# Editing a minibinder against a Pseudoalteromonas DNA methyltransferase

A phenylalanine sits one residue from the end of the target chain, offering a broad aromatic ring for a binder to surround. The target is methylated-DNA--[protein]-cysteine S-methyltransferase from Pseudoalteromonas, and the binder was a helical protein of 69 residues. None of these binders was made or tested, so every structure and outcome here is a prediction.

Target sequence: MAQIHIHFFKHQYAEFIIGSYKSKICICDFRYRKKRNVIDKHIQASLKTTFVEKSDALIEQTKSQLTQYFMGERQQFNIPIQMVGNHFQQSVWHALAKIPYGEVSTYSNLAEQLSTTYSIENVAKANGENALAIIVPCHRIIDPMGSIIGYGGGLVLKKRLLELEHSLFS

Starting binder: SEEKVQAALKEYKKTKEHKEFRKVYEAYKKELISKGLSKEEIAKRLQELARSWREELTKVYLKVLRKYL

This is the structural model for those sequences.
Amino acid sequence: MAQIHIHFFKHQYAEFIIGSYKSKICICDFRYRKKRNVIDKHIQASLKTTFVEKSDALIEQTKSQLTQYFMGERQQFNIPIQMVGNHFQQSVWHALAKIPYGEVSTYSNLAEQLSTTYSIENVAKANGENALAIIVPCHRIIDPMGSIIGYGGGLVLKKRLLELEHSLFS
Amino acid sequence: SEEKVQAALKEYKKTKEHKEFRKVYEAYKKELISKGLSKEEIAKRLQELARSWREELTKVYLKVLRKYL
């Protein structure tokens, strides 16, 4: 029986939980966030297995790419991922993944890209349920008026990520 | 380390390429403001301009960054 390997990785202002299952990363998220337990229970239930604290080669590769990202050396991730969620959640997360490094978007733009039948509130909820932080760039969504809005890693970190990604141009 | 990244960014911002981008960016921003465009539309168009320079500026930044690694 394959288990989800999880490993905790502290880098700068954030601590991550990184999880791999059958050669794909299924979790790369902030260890200390409000939804931690709900998201973790959902992933384990959906994959019909449990966490075990054990690193592996894919987890170490992910740590390396996160380190390069925070140094501004890496703008795109080359990591096999598995998005654990329902069809709507995955459609939102795929749309998020299209927002380029150093760019931002809004929930209304994202909803328009997906379908006119999806409410902005439901798109925002799915964005907040993303378990693949940074790799799936939920931090790149801002308010239409330009203000920074909720983030699983906190608003200070969100501001730092956006500043890092915009540093080439500022 | 964060200190190395900040030093690399400081040197990168003194490069000819970054300085030229900033001149073009600010001139375009002034033009868009003078046309009375909304804050959202100005941001969108500046984002498109930045995208067109991204590849060149990235190459310059990475060359600088490697001196600090």
């Amino acid at each position: 029986m394959a288990q989800i390997h999880i490993h905790f990785f502290k880098h700068q202002y954030a601590e991550f939980i990184i999880g791999s299952y059958k050669s794909k990363i299924c979790i790369c998220d902030f260890r200390y966030r409000k939804k931690r337990n709900v998201i973790d229970k959902h992933i384990q239930a959906s994959l019909k297995t449990t966490f075990v604290e054990k690193s592996d080669a894919l987890i170490e590769q992910t740590k390396s790419q996160l380190t390069q990202y925070f140094m501004g050396e890496r703008q795109q991730f080359n990591i096999p991922i598995q998005m654990v969620g329902n069809h709507f959640q995955q459609s939102v997360w795929h749309a998020l993944a299209k927002i380029p490094y150093g760019e931002v978007s809004t929930y209304s733009n994202l909803a328009e890209q997906l379908s006119t039948t999806y409410s902005i509130e439901n798109v925002a909820k799915a964005n907040g349920e993303n378990a693949l932080a940074i790799i799936v760039p939920c931090h790149r969504i801002i308010d239409p008026m330009g203000s920074i809005i909720g983030y699983g890693g906190g608003l200070v970190l969100k501001k730092r990520l956006l500043e890092l990604e915009h540093s080439l141009f500022s | 380390s964060e200190e190395k990244v900040q030093a690399a960014l400081k040197e990168y911002k003194k490069t000819k390429e970054h300085k030229e981008f900033r001149k073009v960016y600010e001139a375009y921003k002034k033009e868009l403001i003078s046309k009375g465009l909304s804050k959202e539309e100005i941001a969108k168009r500046l984002q498109e301009l930045a995208r067109s320079w991204r590849e060149e500026l990235t190459k310059v930044y990475l060359k600088v960054l490697r001196k600090y690694l």

In the starting model, the binder's first helix lay along the target's Met71, Ser167 and Leu168. Its second helix met the chain end at Phe169 and Ser170, and its third ran from Glu103 past Phe169 to Glu73. Each design was built on the best one so far, called the reference, and compared with it. All edits were to the binder.

1. V5R, in the first helix, outperformed the starting design in silico. Valine had touched only the target's Met71, whereas arginine kept that contact and also reached Leu164. The carbon stem of arginine can lie against nonpolar groups while its charged tip stays in water, so extra reach is a plausible explanation. This design became the reference.

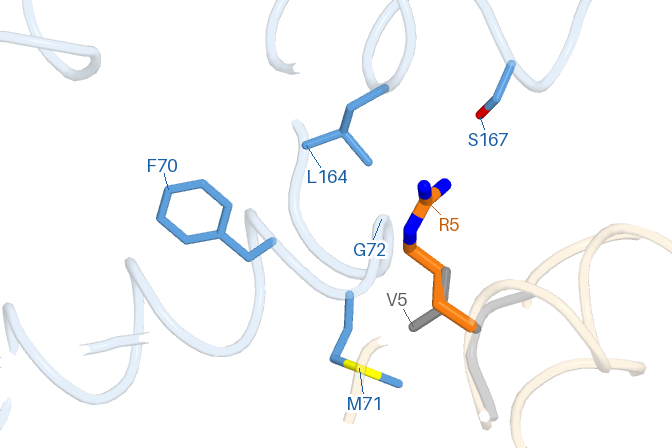
V5R near the target's Met71 and Leu164, with the old side chain in gray, the new one in orange and target residues in blue. Each close-up shows one of several predicted models, with close polar atoms joined by dashes; the description keeps to bonds found in a majority of the models.

2. K13R in the first helix and H18F in the second together underperformed in silico. Lys13 had hydrogen-bonded to both the backbone and side chain of the target's Ser170, and arginine kept only the backbone bond. Phe18 rested against Phe169 and Ser170 but could not replace histidine's hydrogen bond to the Ser170 backbone. The binder's Tyr61 also lost its bond to target Met71. This pairing could not separate the two edits' effects.

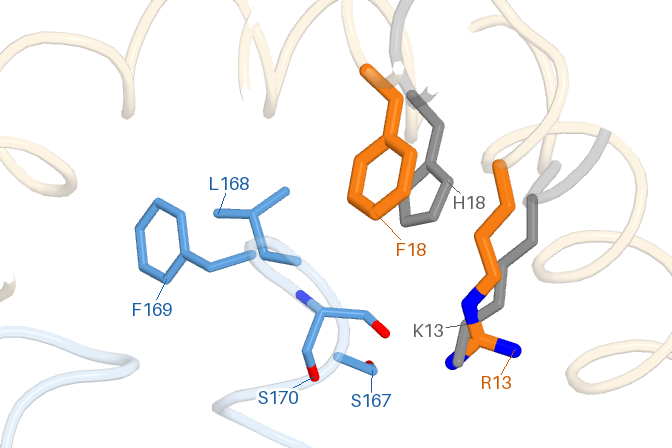
H18F and K13R beside the target's Phe169 and Ser170.

3. H18F alone also underperformed the reference in silico. The ring again traded a hydrogen bond to the target's Ser170 for nonpolar contact with Phe169 and Ser170. The binder's Lys13, though unedited, lost its bond to the serine side chain, and its Glu2 slipped away from target Tyr13. The exposed end of the target chain seems better served by polar partners than by another ring.

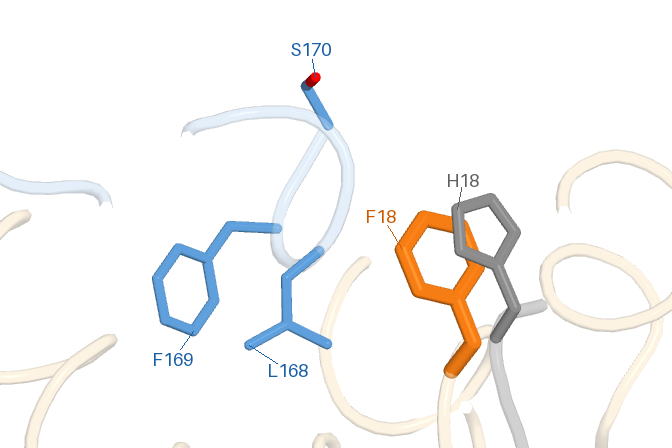
H18F next to the target's Leu168, Phe169 and Ser170.

4. With R51Y and L57I, both in the third helix, the design underperformed in silico. Arg51 had formed a salt bridge with the target's Glu103, while the uncharged tyrosine only grazed Pro100 and Glu103. Ile57 kept leucine's contact with target Phe169 and added Leu168. The missing charge pair is the likelier cause, although neither edit was tried alone.

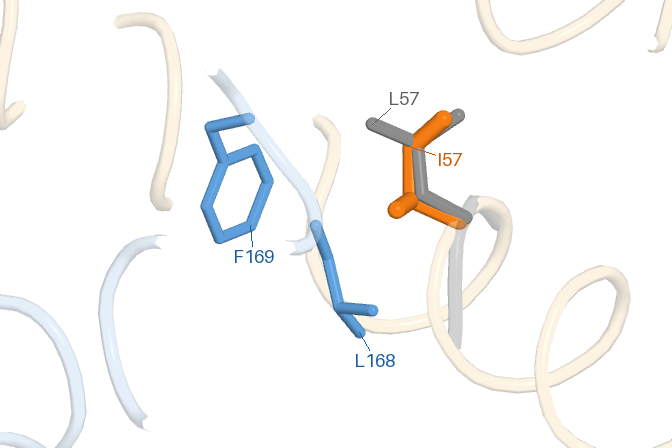
L57I facing the target's Leu168 and Phe169.

5. R54Y, midway along the third helix, underperformed by a wide margin in silico. Arginine had lain against the target's Tyr101 and Phe169 and donated a hydrogen bond to the Tyr101 backbone. Tyrosine still touched both rings, but it hydrogen-bonded to target Gln75 instead, and the binder's Thr58 lost its own bond to that glutamine. This spot probably suits a flexible, positively charged side chain that can reach backbone oxygens.

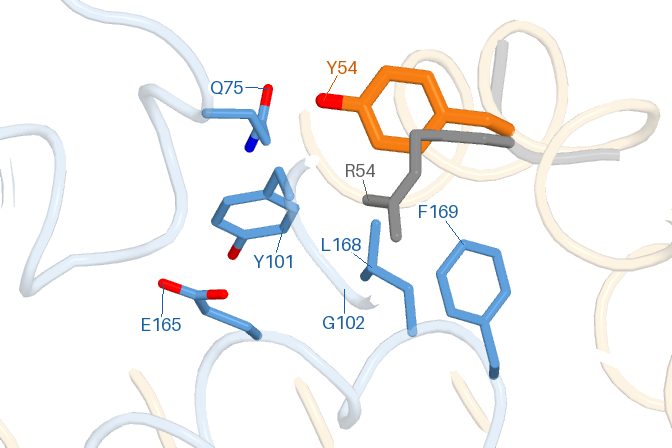
R54Y among the target's Gln75, Tyr101 and Phe169.

6. The pair S1A and F21M underperformed the reference in silico. At the binder's N-terminus, serine and alanine alike only brushed the target's Gln12 and Met71. In the second helix, methionine touched target Phe169 just as phenylalanine had. The contacts do not explain the decline, though a flexible chain may support the target's ring less well than another ring does.

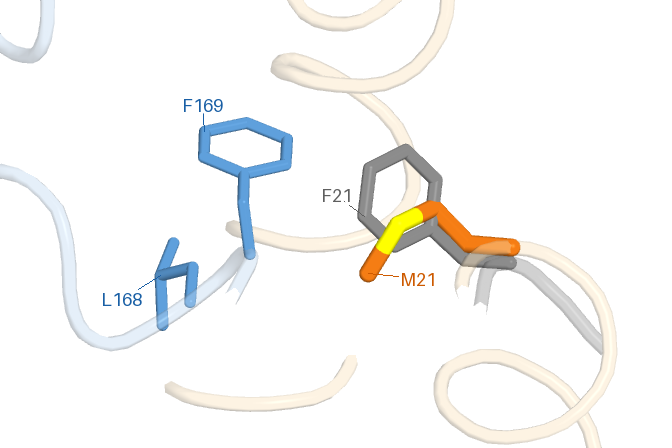
F21M near the target's Leu168 and Phe169.

7. L69Y, at the binder's last residue, underperformed in silico. Leucine had made only glancing contact with the target's Met71 and Glu73, and tyrosine settled against Met71. Meanwhile the binder's Tyr61 lost its hydrogen bond to the Met71 backbone, and its Glu2 and Arg54 left target Tyr13 and Tyr101, respectively. The bulky ring may have gained its contact by unsettling more useful ones.

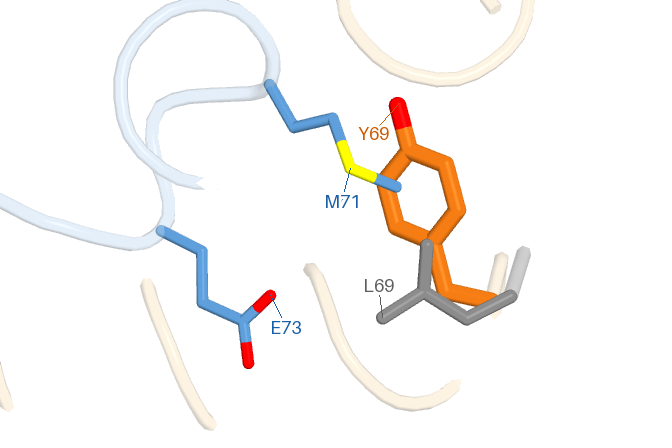
L69Y beside the target's Met71 and Glu73.

8. L69E, at the same position, performed on a par with the reference in silico. Replacing the loosely placed leucine put a negative charge near the target's Glu73, while the binder's Arg54 gained a salt bridge to target Glu103. Like charges repel, but a mobile, water-exposed chain end may soften that cost. The reference kept its leucine.

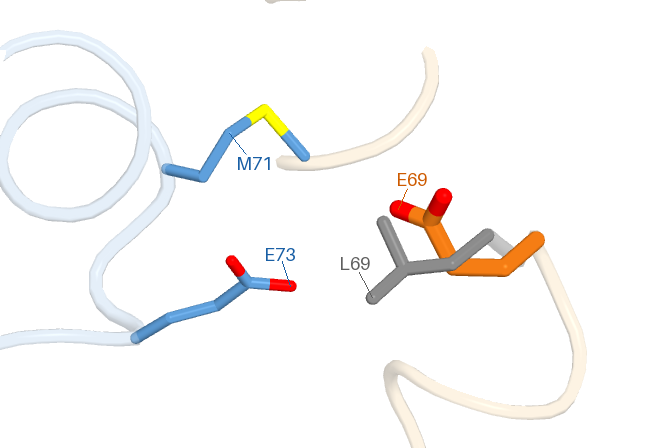
L69E near the target's Met71 and Glu73.

9. Q47L, in the third helix, made no appreciable difference in silico and was not kept. Glutamine had rested against the target's Glu103 and hydrogen-bonded to the backbone of Val104, and leucine retained only the Glu103 contact. That hydrogen bond apparently contributed little, perhaps because water can readily replace a bond at the edge of an interface.

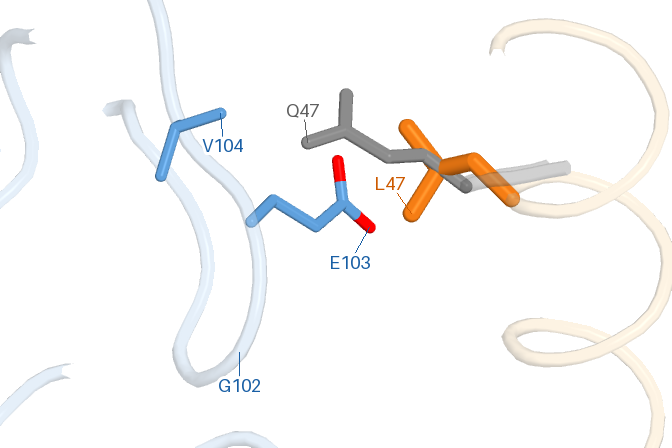
Q47L alongside the target's Gly102, Glu103 and Val104.

10. R22A, in the second helix, underperformed in silico. Arginine had hydrogen-bonded to the backbone of the target's Phe169, whereas the short alanine made no lasting contact with the target. The binder's Glu2 and Arg54 also lost their contacts with target Tyr13 and Tyr101, respectively. A long hydrogen-bond donor here probably helps hold the end of the target chain in place.

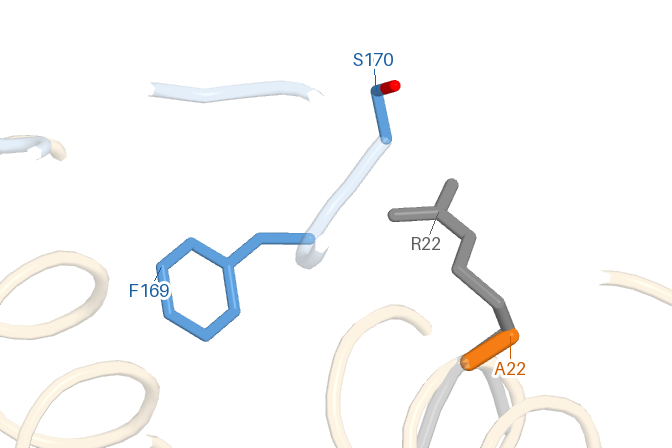
R22A opposite the target's Phe169 and Ser170.

11. Combining R5V, a return to the starting residue, with T58F in the third helix gave a design that underperformed in silico. Valine kept the contact with target Met71 but gave up Leu164. Phe58 exchanged threonine's hydrogen bond to target Gln75 for contact with Glu73, Gln75 and Leu168. Given design 1, the reversion probably cost something, which leaves the effect of T58F unresolved.

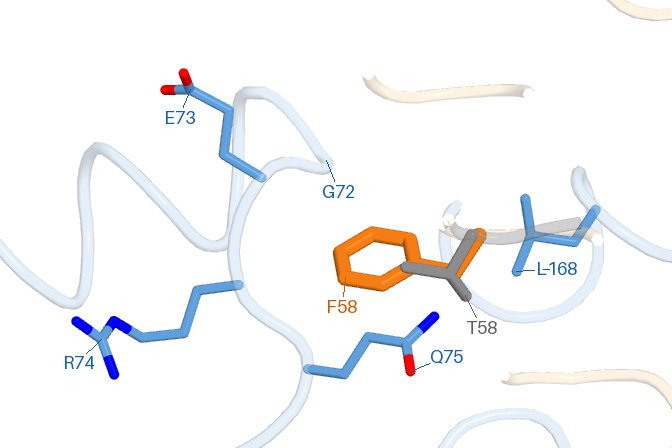
T58F among the target's Glu73, Gln75 and Leu168.

12. Y61L, late in the third helix, underperformed the reference in silico. Tyrosine had spanned the target's Gly72 and Leu168 and hydrogen-bonded to the backbone of Met71. Leucine reached only Leu168, and several contacts shifted elsewhere, including loss of the bond from the binder's Lys13 to the side chain of target Ser170. A flat ring with a hydroxyl seems well suited to lying over glycine and reaching the backbone beside it.

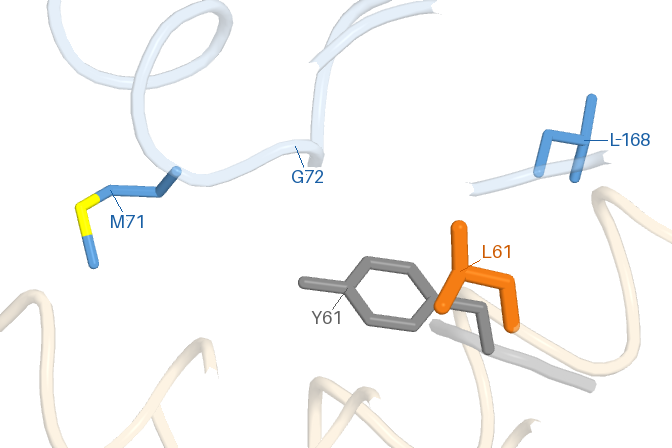
Y61L facing the target's Met71, Gly72 and Leu168.

13. A50E and E55P, both in the third helix, together outperformed the reference in silico. Alanine had touched only the target's Phe169, while glutamate kept that contact, lay against His166 and hydrogen-bonded to it. The binder's Arg54 moved its hydrogen bond from the backbone of target Tyr101 to that of Glu165. Position 55 had no persistent target contact before or after. Pairing a carboxylate with histidine is an appealing explanation, but proline can bend a helix and may have contributed too. Both edits passed into the new reference.

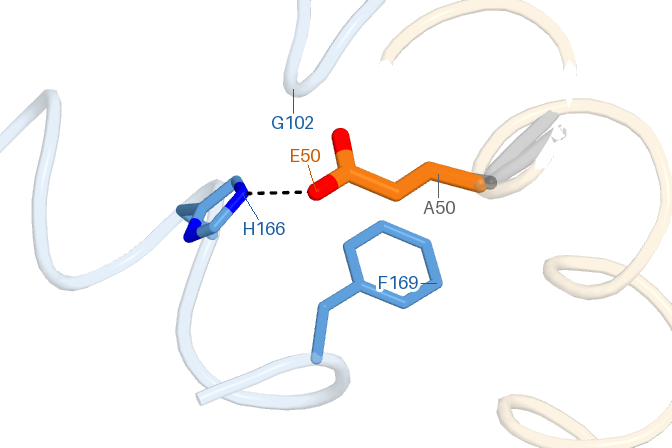
A50E near the target's Gly102, His166 and Phe169.

14. Y61V underperformed severely in silico. The binder could no longer be placed on the target with confidence, so there were no new contacts to interpret. Valine lacks the reach and hydroxyl that tyrosine used at the target's Met71, Gly72 and Leu168, and its branched shape is less comfortable in a helix. Together with Y61L, this suggests that the tyrosine was an anchor.

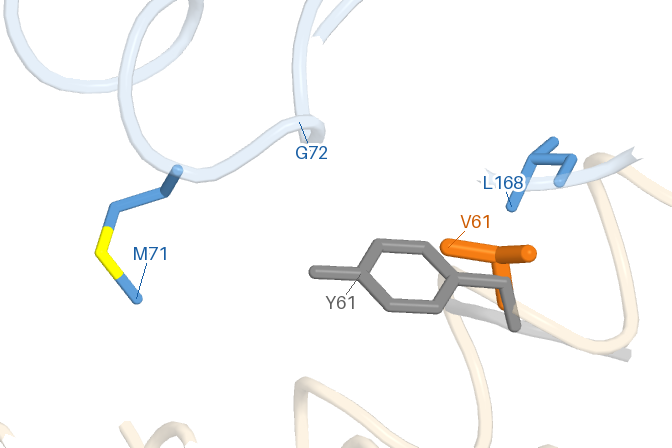
Y61V laid onto the earlier design's pose, beside the target's Met71, Gly72 and Leu168.

15. The design carrying R22H in the second helix and L62F in the third underperformed in silico. Histidine preserved arginine's hydrogen bond to the backbone of target Phe169, and phenylalanine touched target Glu73 as leucine had. The losses came elsewhere: the binder's Tyr61 let go of Met71 and Gly72, and its Lys13 lost the bond to the Ser170 backbone. A larger neighbour may have displaced Tyr61, but neither edit was isolated.

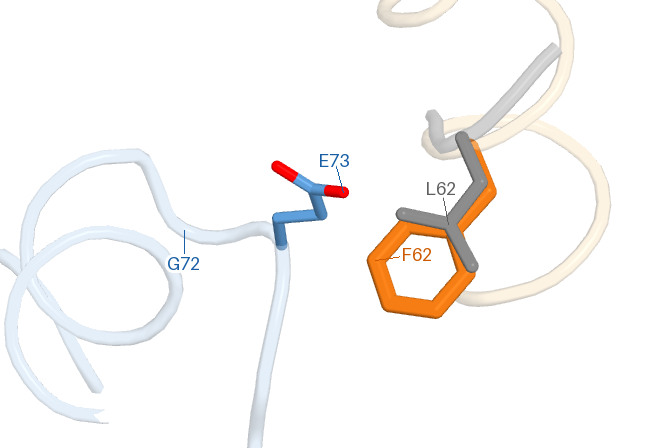
L62F next to the target's Gly72 and Glu73.

16. L57V, in the third helix, roughly matched the reference in silico and was not adopted. Valine maintained leucine's contact with the target's Phe169 and added Leu168, so this nonpolar patch appeared to accept a smaller side chain. Isoleucine had made the same contacts in design 4, which adds indirect support to R51Y being the costly edit there.

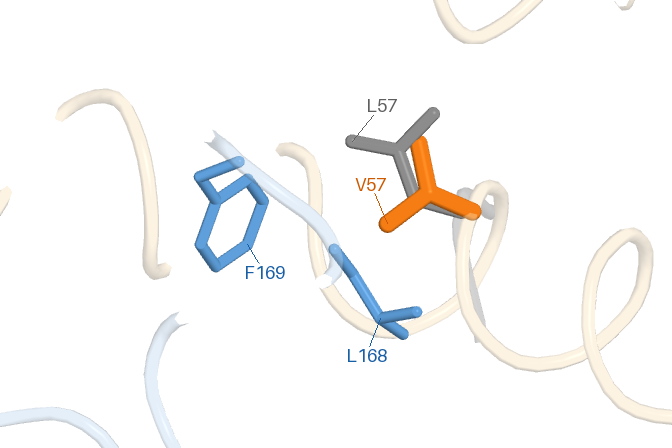
L57V against the target's Leu168 and Phe169.

17. L62I, also in the third helix, left performance about unchanged in silico. Leucine had rested on the target's Glu73, whereas isoleucine only skimmed it. Contact between a nonpolar side chain and an exposed glutamate was probably worth little to begin with, and the reference stayed as it was.

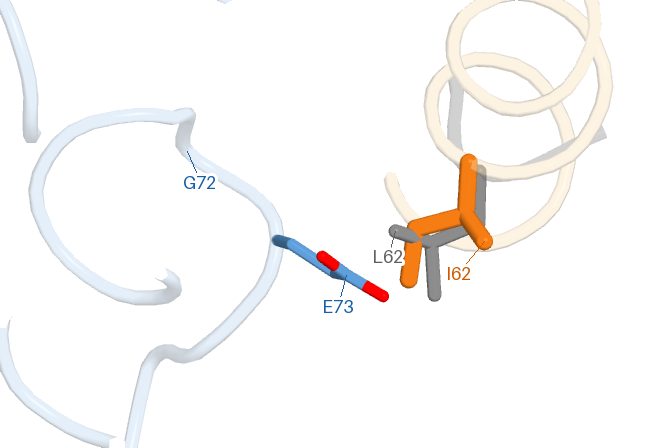
L62I near the target's Gly72 and Glu73.

18. S1F at the N-terminus and L9Y in the first helix jointly underperformed in silico. Phe1 lay against the target's Thr67 and Met71, where serine had only brushed Gln12 and Met71, and Tyr9 kept leucine's contact with target Ser167. The binder's Lys13, however, lost its hydrogen bonds to Ser170, and its Arg54 regained the bond to the Tyr101 backbone. Added bulk may have shifted the first helix, though either edit could have been responsible.

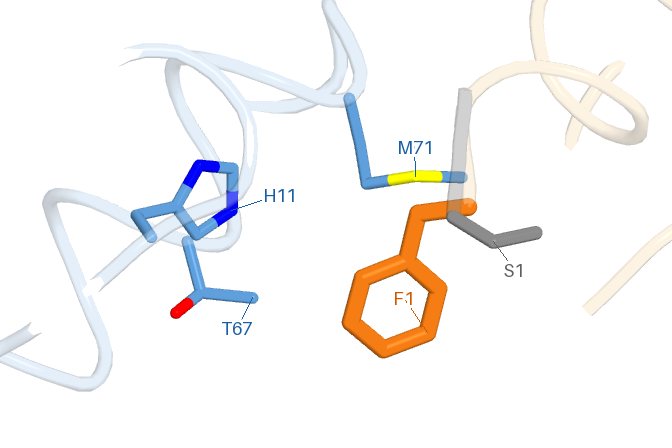
S1F beside the target's His11, Thr67 and Met71.

The best design overall was design 13, carrying V5R, A50E and E55P. It far outperformed the starting binder in silico, and its interface was predicted with confidence.

Final binder: SEEKRQAALKEYKKTKEHKEFRKVYEAYKKELISKGLSKEEIAKRLQELERSWRPELTKVYLKVLRKYL

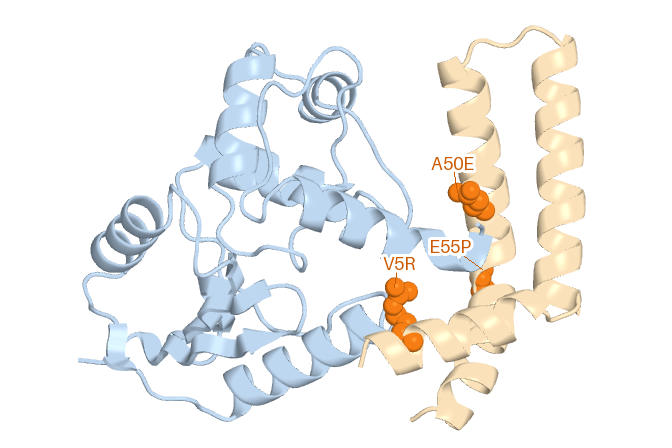
The final complex, with the target in pale blue, the binder in pale orange and the side chains that differ from the start as orange spheres.

The predictions favor a binder that surrounds the target's Leu168 and Phe169 with nonpolar surface while hydrogen-bonding to the exposed backbone nearby. The clearest requirements were tyrosine at binder position 61, lying over target Gly72 and bonding to Met71, and arginine at 54, beside target Tyr101 and Phe169. The target's chain end favored polar partners from the binder's His18 and Arg22, with Lys13 alongside. A long arginine at position 5 did better than valine, reaching target Leu164 as well as Met71.

With less certainty, because they were edited only in pairs, the predictions favor binder Glu50 facing target His166 (accompanied by Pro55), Arg51 opposite target Glu103, and Phe21 against target Phe169. Position 57 accepted a smaller nonpolar residue, and positions 47, 62 and 69 each tolerated a substitution. The changes to avoid are shrinking binder positions 22 or 61, putting a ring in place of the polar partners at 18 or 54, and adding aromatic bulk at the binder's ends, where new contacts came with the loss of established hydrogen bonds.